# Binding a strand edge and its neighboring surface on a cyanobacterial SH3 domain-containing protein

The site on this SH3 domain-containing protein from Cyanobacteriota mixes exposed strand backbone and nonpolar side chains with acidic loops. A binder has to cover the oily surface while replacing the hydrogen bonds that nearby polar groups would otherwise make with water. The structures and binding effects described here are all computed, and none is measured in a laboratory.

Target sequence: MKRQTLHPFLTTTLATILFGLTATRLLADPISITSDFSAPVTRSGQSGGAVDSNDCGFVPSAPQEVIQVSERMNYLRMSVESEGENPTLLVKGPNGRFCILADSGDGASMSGVWMPGTYEVYVGDEQGQNHQYTLRLSTQQ

Starting design, a 65-residue minibinder: MENPKPEIIPFPGGKMIIYPKDGKIHIDVVYNGGLWKTHLDAKKSSEARVRKQAKDFLEFVKSMQ

Predicted structure:
């Protein structure tokens, strides 16, 4: 004979459904820079994105390129050219970032000594447009 | 109009060199035995934009040490 139990007060707990889509960043395959790096590396894609960076134009929410430098590089040139007039190149290193502001037709470029680390690269657009870009890494001028 | 002379800005551990060449404003950082280079379009870049870029570039160069 089953006994009836008193109703516990069922407090409707506000279920905060955390839709934690871990935003798995869809990173491009890393560009590995090692001591035997000698040939230029070229990557292509679309500039710009939805994120207003304030000082580097409109960039995507995830880097288009990831550069893994395994040892000090005495010279590495990074440049971007775009079909648009206003590409930018945002480089986030381990301890800082730099926006390479590009100009109509001349591209954005930086060269010098690169220390070991992981560098995230975003190709932006100052006017919020999307254009084909070509990113180039080289040990040559 | 005369080409401006290179501007040399010393700082502890090195110098910056800002100079016009071939329609660009070049920014060179000499620091800790290294040389870093970038540039801006001369026609599109105010003096304020050049100064900001030079400062930001130096800070990035230092961050890589």
């Amino acid at each position: 004979m089953k006994r009836q139990t008193l109703h516990p007060f069922l407090t409707t707990t506000l279920a905060t459904i955390l839709f934690g889509l871990t935003a798995t960043r869809l990173l491009a395959d890393p560009i590995s820079i090692t001591s035997d790096f000698s040939a230029p590396v070229t990557r292509s894609g679309q500039s710009g994105g939805a994120v207003d960076s304030n000082d580097c134009g409109f960039v995507p929410s995830a880097p288009q390129e990831v550069i893994q430098v395994s040892e000090r590089m005495n010279y590495l040139r990074m440049s971007v050219e775009s079909e648009g007039e206003n590409p930018t190149l945002l480089v986030k290193g381990p301890n800082g970032r730099f926006c390479i502001l590009a100009d109509s037709g001349d591209g954005a470029s930086m060269s010098g000594v690169w220390m070991p680390g992981t560098y995230e690269v975003y190709v932006g657009d100052e006017q919020g447009q999307n254009h084909q870009y070509t990113l180039r890494l080289s040990t040559q001028q | 109009m005369e080409n401006p002379k290179p501007e040399i800005i010393p700082f502890p551990g090195g110098k910056m060199i800002i100079y016009p060449k071939d329609g660009k404003i070049h920014i060179d950082v000499v620091y800790n035995g290294g040389l870093w280079k970038t540039h801006l379009d001369a026609k599109k870049s105010s003096e304020a934009r050049v100064r900001k870029q030079a400062k930001d570039f130096l800070e990035f160069v230092k961050s890589m040490q």

The binder lays its fourth strand (around positions 35 to 41) against target S109 to V113, and its helix (around 49 to 64) across target F98 and L101. Each step makes substitutions in the reference, the best design so far, and is compared with it.

Step 1. D56Y+S63A changes the helix, where binder D56 rests on target F98 near the like-charged D55, and S63 touches target N95. Predicted binding is stronger, and this design becomes the reference. Y56 packs against target D55, C99 and L101 and hydrogen-bonds to the D55 backbone, while A63 settles on G96 and F98. Replacing charge repulsion with a broad ring probably helps, though the alanine may contribute too.

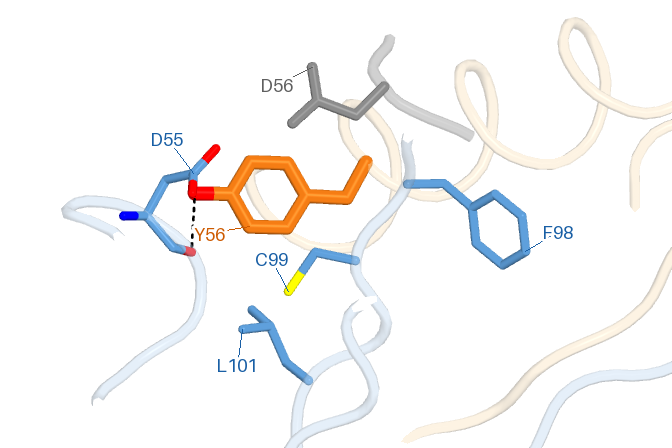
D56Y beside target D55, F98, C99 and L101, with the old side chain gray, the new one orange and target residues blue. Each close-up shows one of several predicted models, with close polar atoms joined by dashes; only those that persist from model to model count as bonds in the text.

Step 2. L35V+K37E alters the strand. Binder L35 only grazes target S111 to V113, and K37 pairs with S111 backbone to backbone. Predicted binding is essentially unchanged, so the reference stays. V35 remains peripheral and E37 keeps the pairing, which may be why even a charge reversal is tolerated.

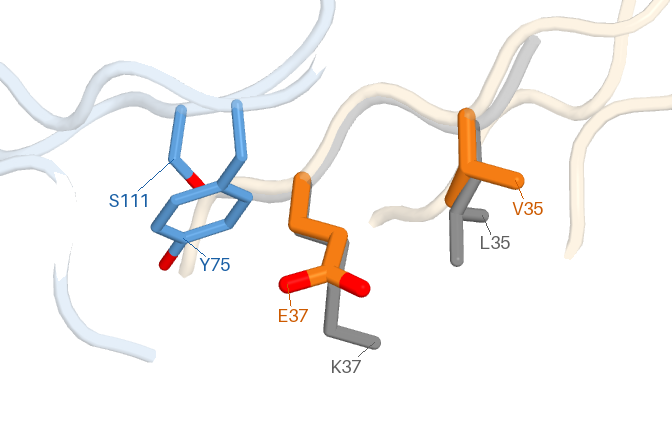
K37E and L35V with target Y75 and S111.

Step 3. L35M+D41N revisits the peripheral leucine and replaces binder D41, whose backbone bonds to target D103 while its charge lies near D103 and D106. The prediction is about level, and neither substitution is kept. M35 makes little contact, and N41 retains the bond and packs on D103. Removing this repulsion brings no evident benefit, perhaps because water already screens it.

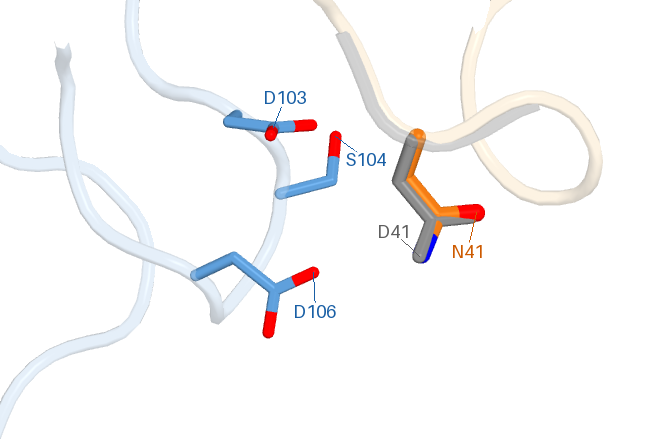
D41N with target D103, S104 and D106.

Step 4. In Q53G+A63D, binder Q53 starts out against target I100 and L101, bonded to the L101 backbone, and A63 lies on G96 and F98. The result is a large predicted loss. The binder shifts, G53 merely brushes F98, and D63 touches N95 and G96. Glycine gives up the glutamine's contacts and may loosen the helix, while aspartate brings charge toward a nonpolar patch; either could be responsible.

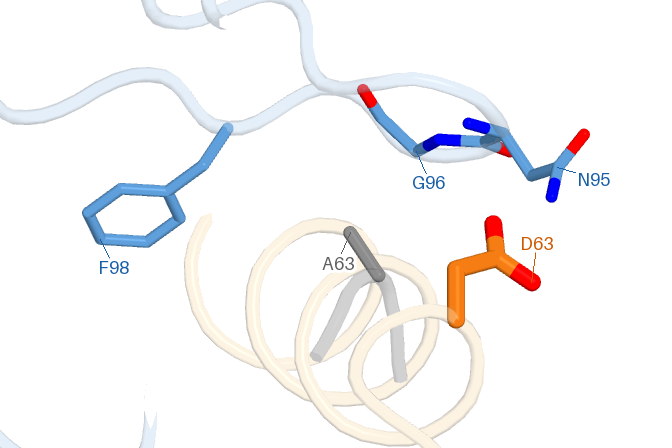
A63D with target N95, G96 and F98.

Step 5. E59Y+M64A replaces binder E59, which rests on target F98, and M64, which reaches F98, V113, W114 and Y119. Predicted binding is much weaker. Y59 only skims N95 and G96, and A64 hardly reaches V113 and M115. The likeliest cost is that methionine no longer fills the aromatic cluster, although the tyrosine is not tested separately.

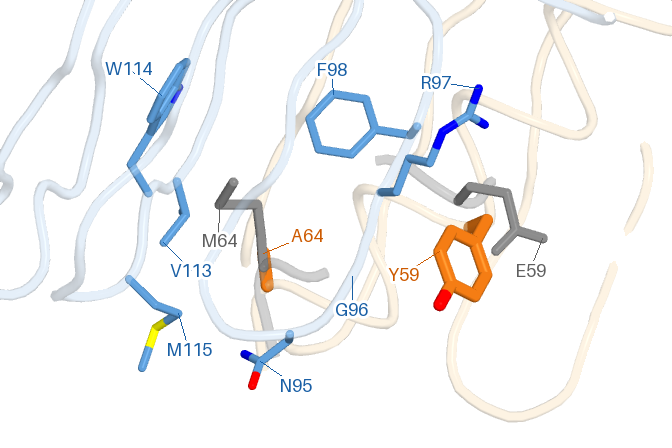
M64A and E59Y with target N95 to F98 and V113 to M115.

Step 6. W36Y+F60M exchanges binder W36, which covers target G112 and V113 and bonds to the V113 backbone, and F60, which packs on F98, M110 and W114. The pair is predicted to strengthen binding and joins D56Y+S63A in the reference. Y36 keeps the packing without the bond, and M60 lies against F98, I100 and M110. Binder D41 now pairs backbones with target D103, and K44 and S45 bond to target S104. Smaller side chains may let the binder seat better, but the credit cannot be divided.

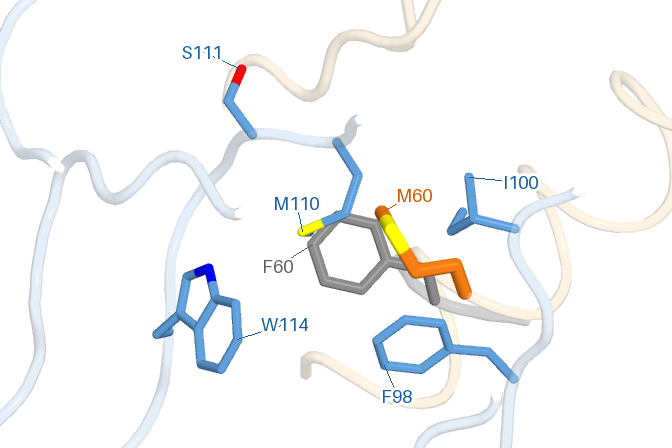
F60M with target F98, I100, M110, S111 and W114.

Step 7. L40I+M60Y changes binder L40, which leans on target D103, and M60, on F98, I100 and M110. There is no clear predicted change, and the step 6 reference stands. I40 largely withdraws, while Y60 packs on F98, M110, S111 and W114 and hydrogen-bonds to W114 and the G112 and V113 backbone. These gains may offset the loss of the step 6 bonds to target D103 and S104.

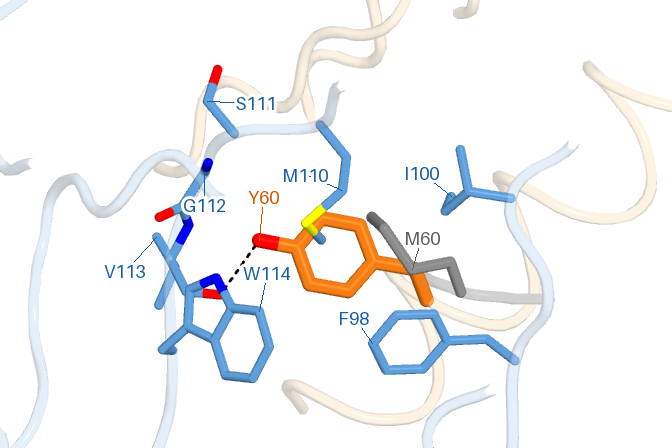
M60Y with target F98, I100 and M110 to W114.

Step 8. L35W+Y56W enlarges binder L35, at the fringe of target S111 to V113, and Y56, which packs on D55, C99 and L101 and bonds to the D55 backbone. Predicted binding is weaker. W35 stays marginal, and W56 lies on D55 and R97 to C99, without the hydrogen bond or L101. This suggests that ring shape and hydroxyl placement matter more than bulk.

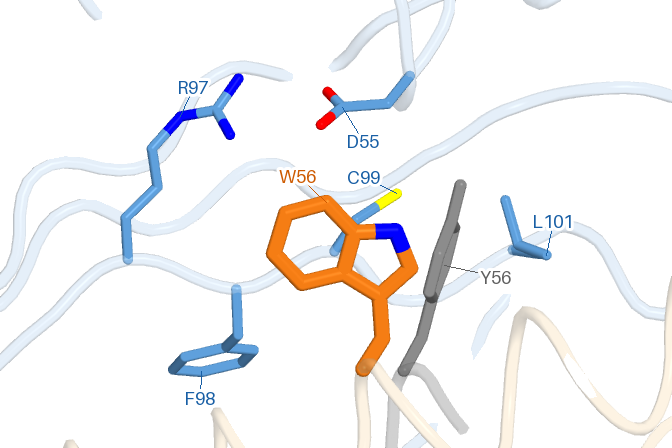
Y56W with target D55, R97, F98, C99 and L101.

Step 9. K37S+M64I shortens binder K37, backbone-paired with target S111, and puts a branched side chain in place of M64, which packs on F98, W114 and Y119. This brings a predicted loss. Both new residues keep those contacts, and I64 adds a backbone bond to target M115, so the local contacts do not explain it. Isoleucine's poorer fit to a helix is one possibility.

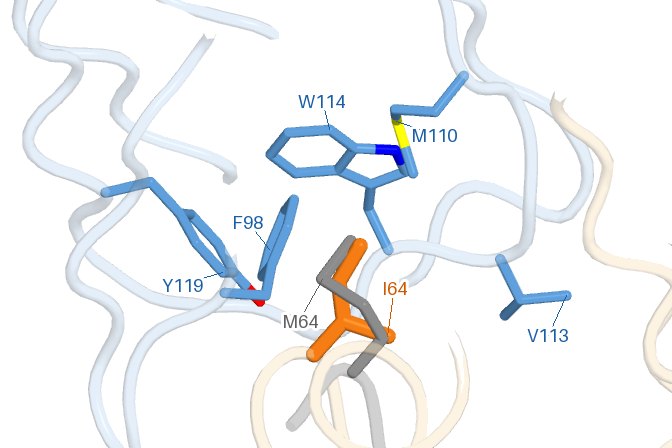
M64I with target F98, M110, V113, W114 and Y119.

Step 10. Y36F+A63G trims a hydroxyl from binder Y36, on target G112 and V113, and a methyl from A63, on G96. It is predicted to weaken binding greatly. F36 packs as tyrosine does, whereas G63 scarcely meets N95 and G96. Lost packing and a floppier helix end could account for this, but a role for the hydroxyl is not excluded.

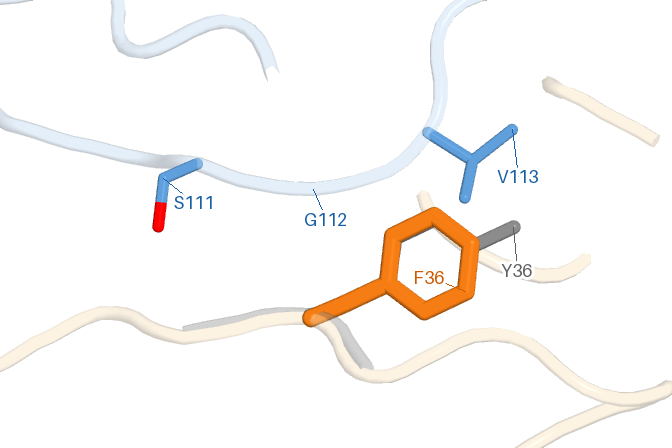
Y36F with target S111, G112 and V113.

Step 11. K52R+Q65E modifies binder K52, which lies on target L101, and the terminal Q65, in faint contact with N95 and M115. Predicted binding is weaker. R52 still rests on L101, and the E65 backbone bonds to N95. Neither contact accounts for the decline, though extra negative charge may suit this acidic target poorly.

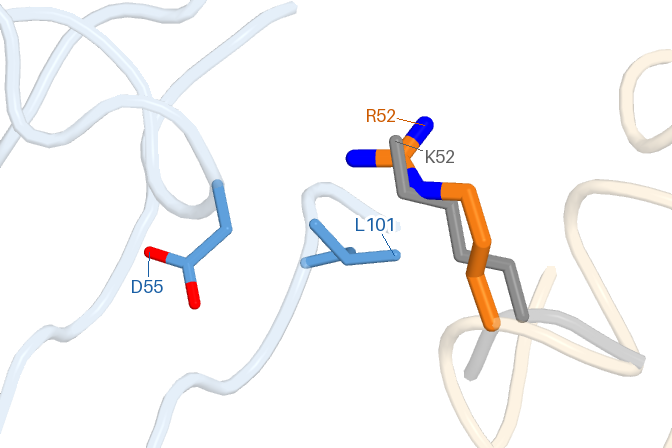
K52R with target D55 and L101.

Step 12. D41E+R49L lengthens binder D41, backbone-paired with target D103, and replaces R49, which packs on L101, bonds to the A102 backbone and forms a salt bridge with E126. A large predicted loss follows. E41 keeps a bond to D103 but crowds the like-charged D106, and L49 only grazes L101 and D103. Leucine has neither arginine's reach nor its charge, which probably matters alongside the repulsion.

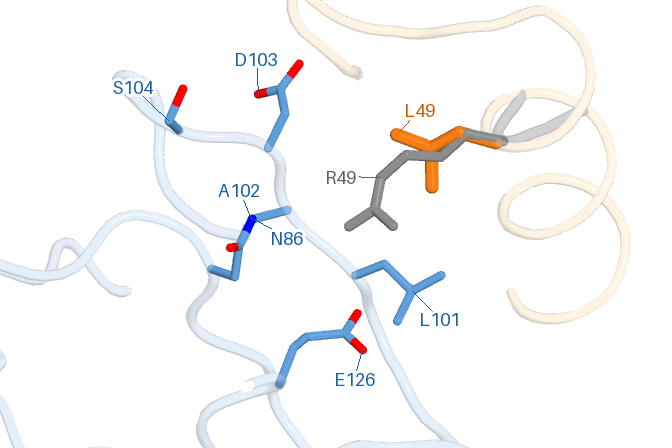
R49L with target N86, L101 to S104 and E126.

Step 13. Y36R+M60K puts positive charges in place of binder Y36, on target G112 and V113, and M60, on F98, I100 and M110. Predicted binding is far weaker. R36 loses most of the packing, while K60 keeps methionine's neighbors. Holding a charge among those nonpolar groups is likely costly, even on a target with acidic loops.

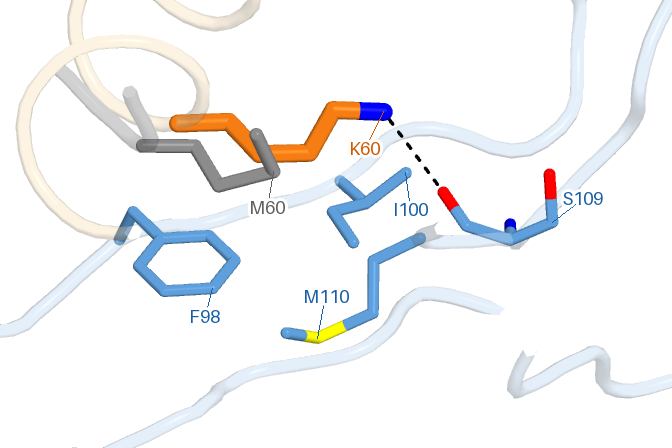
M60K with target F98, I100, S109 and M110.

Step 14. Y36G+E59W removes the binder's Y36 ring from target G112 and V113 and adds bulk at E59, now only in light contact with F98. The pair is predicted to weaken binding sharply. G36 barely meets S111 and G112, and W59 finds no lasting partner. Glycine presumably uncovers the target surface and destabilizes the binder's strand, with no compensation from tryptophan.

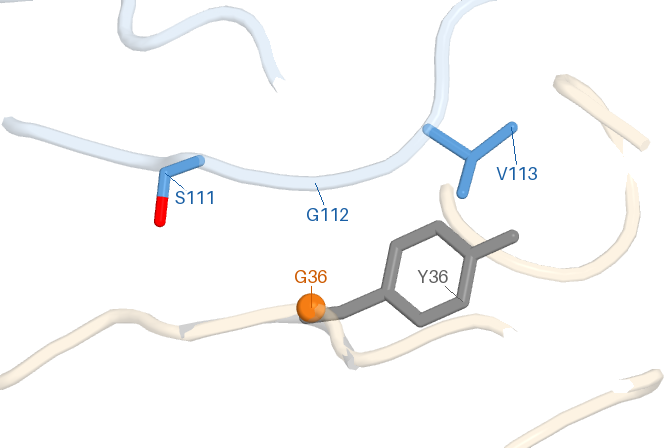
Y36G with target S111, G112 and V113.

Step 15. R49Q+E59A neutralizes binder R49, which engages target L101, A102 and E126, and E59, at the edge of F98. The predicted loss is large. No reliable binding arrangement emerges, so new contacts cannot be described. Given how little E59 touches, the missing arginine is the likelier cause.

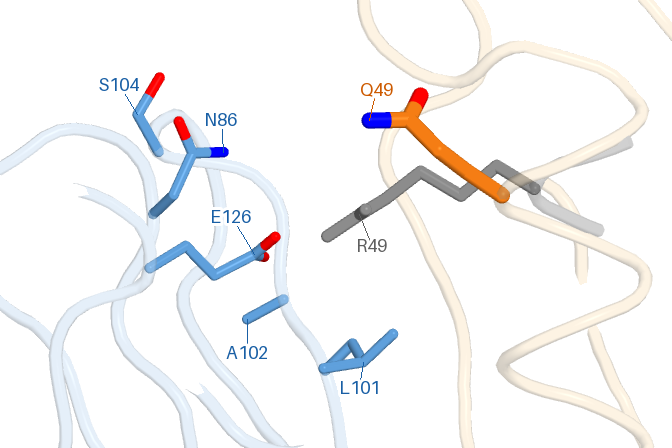
R49Q with target N86, L101, A102, S104 and E126.

Step 16. R49S+Y56H shrinks binder R49, with its links to target L101, A102 and E126, and Y56, on D55, C99 and L101. Predicted binding is weaker. S49 has no steady contact, and H56 keeps the packing but not the bond to the D55 backbone. Both losses plausibly count, though the contacts leave unclear why this decline is milder than with leucine or glutamine at 49.

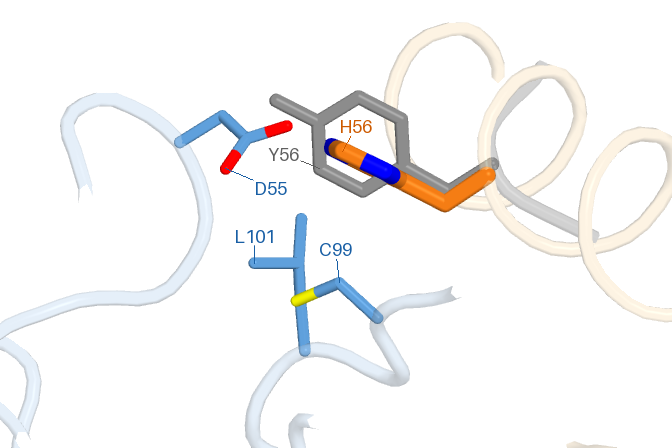
Y56H with target D55, C99 and L101.

Step 17. K37M+Y56E replaces binder K37, paired with the target S111 backbone, and Y56, which spans D55, C99 and L101. This gives a predicted loss. M37 preserves the pairing, while E56 touches C99 and bonds to its backbone but leaves L101 and brings negative charge near D55. That return to the starting design's repulsion is a likely contributor.

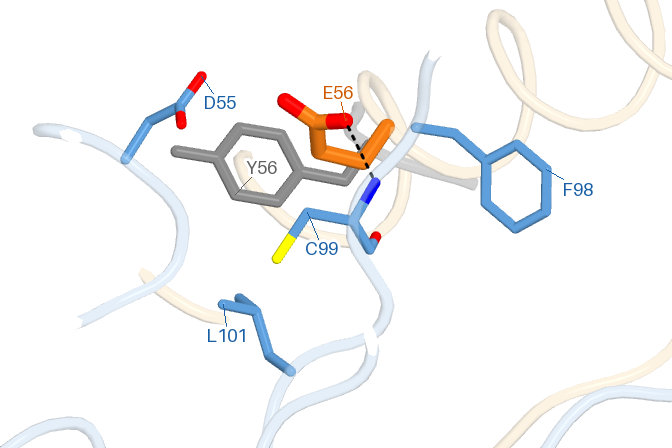
Y56E with target D55, F98, C99 and L101.

Step 18. Y56L+M60E changes binder Y56, on target D55, C99 and L101, and M60, on F98, I100 and M110. Predicted binding is much weaker, and the model finds no dependable placement for the binder. Leucine cannot make tyrosine's hydrogen bond, and glutamate would face a nonpolar patch, so both may do harm.

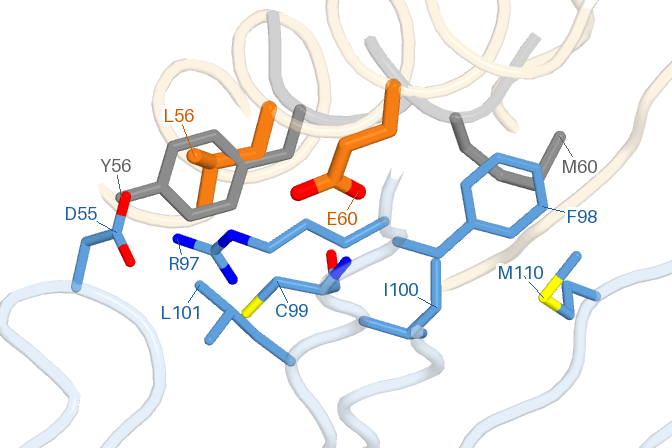
M60E and Y56L with target D55, R97 to L101 and M110.

The best design overall is the step 6 reference, carrying W36Y+D56Y+F60M+S63A. Its interface is modelled with confidence, and its predicted binding is much stronger than that of the start.

Final design: MENPKPEIIPFPGGKMIIYPKDGKIHIDVVYNGGLYKTHLDAKKSSEARVRKQAKYFLEMVKAMQ

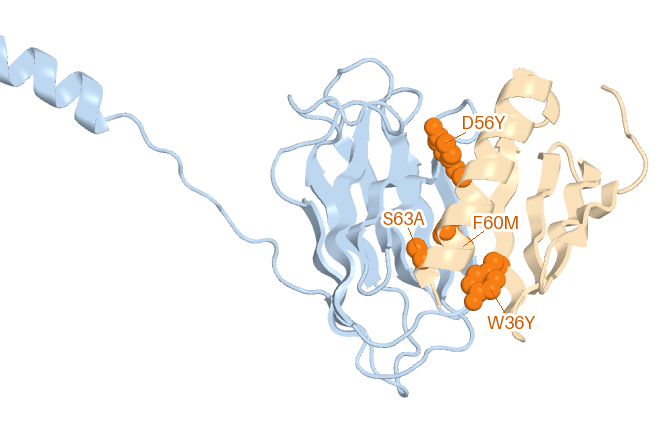
The final complex, with the target pale blue, the binder pale orange and side chains that differ from the start as orange spheres.

Because substitutions come in pairs, preferences at single positions remain inferences. The predictions favor a binder strand that pairs with target S111 through the backbone at 37 and covers G112 and V113 with tyrosine at 36. Binder positions 35 and 41, and the side chain at 37, allow some variation.

On the helix, they favor arginine at 49 for target A102 and E126, glutamine at 53 for the L101 backbone, and tyrosine at 56 to span D55, C99 and L101. The nonpolar patch around target F98 suits an uncharged, sizeable residue at 60, methionine or possibly tyrosine, with methionine at 64 reaching W114 and Y119 and a small alanine at 63 against G96. The features to avoid are charge at 60 or 63, an acid at 56, glycine at 36, 53 or 63, and shorter side chains at 49 or 64.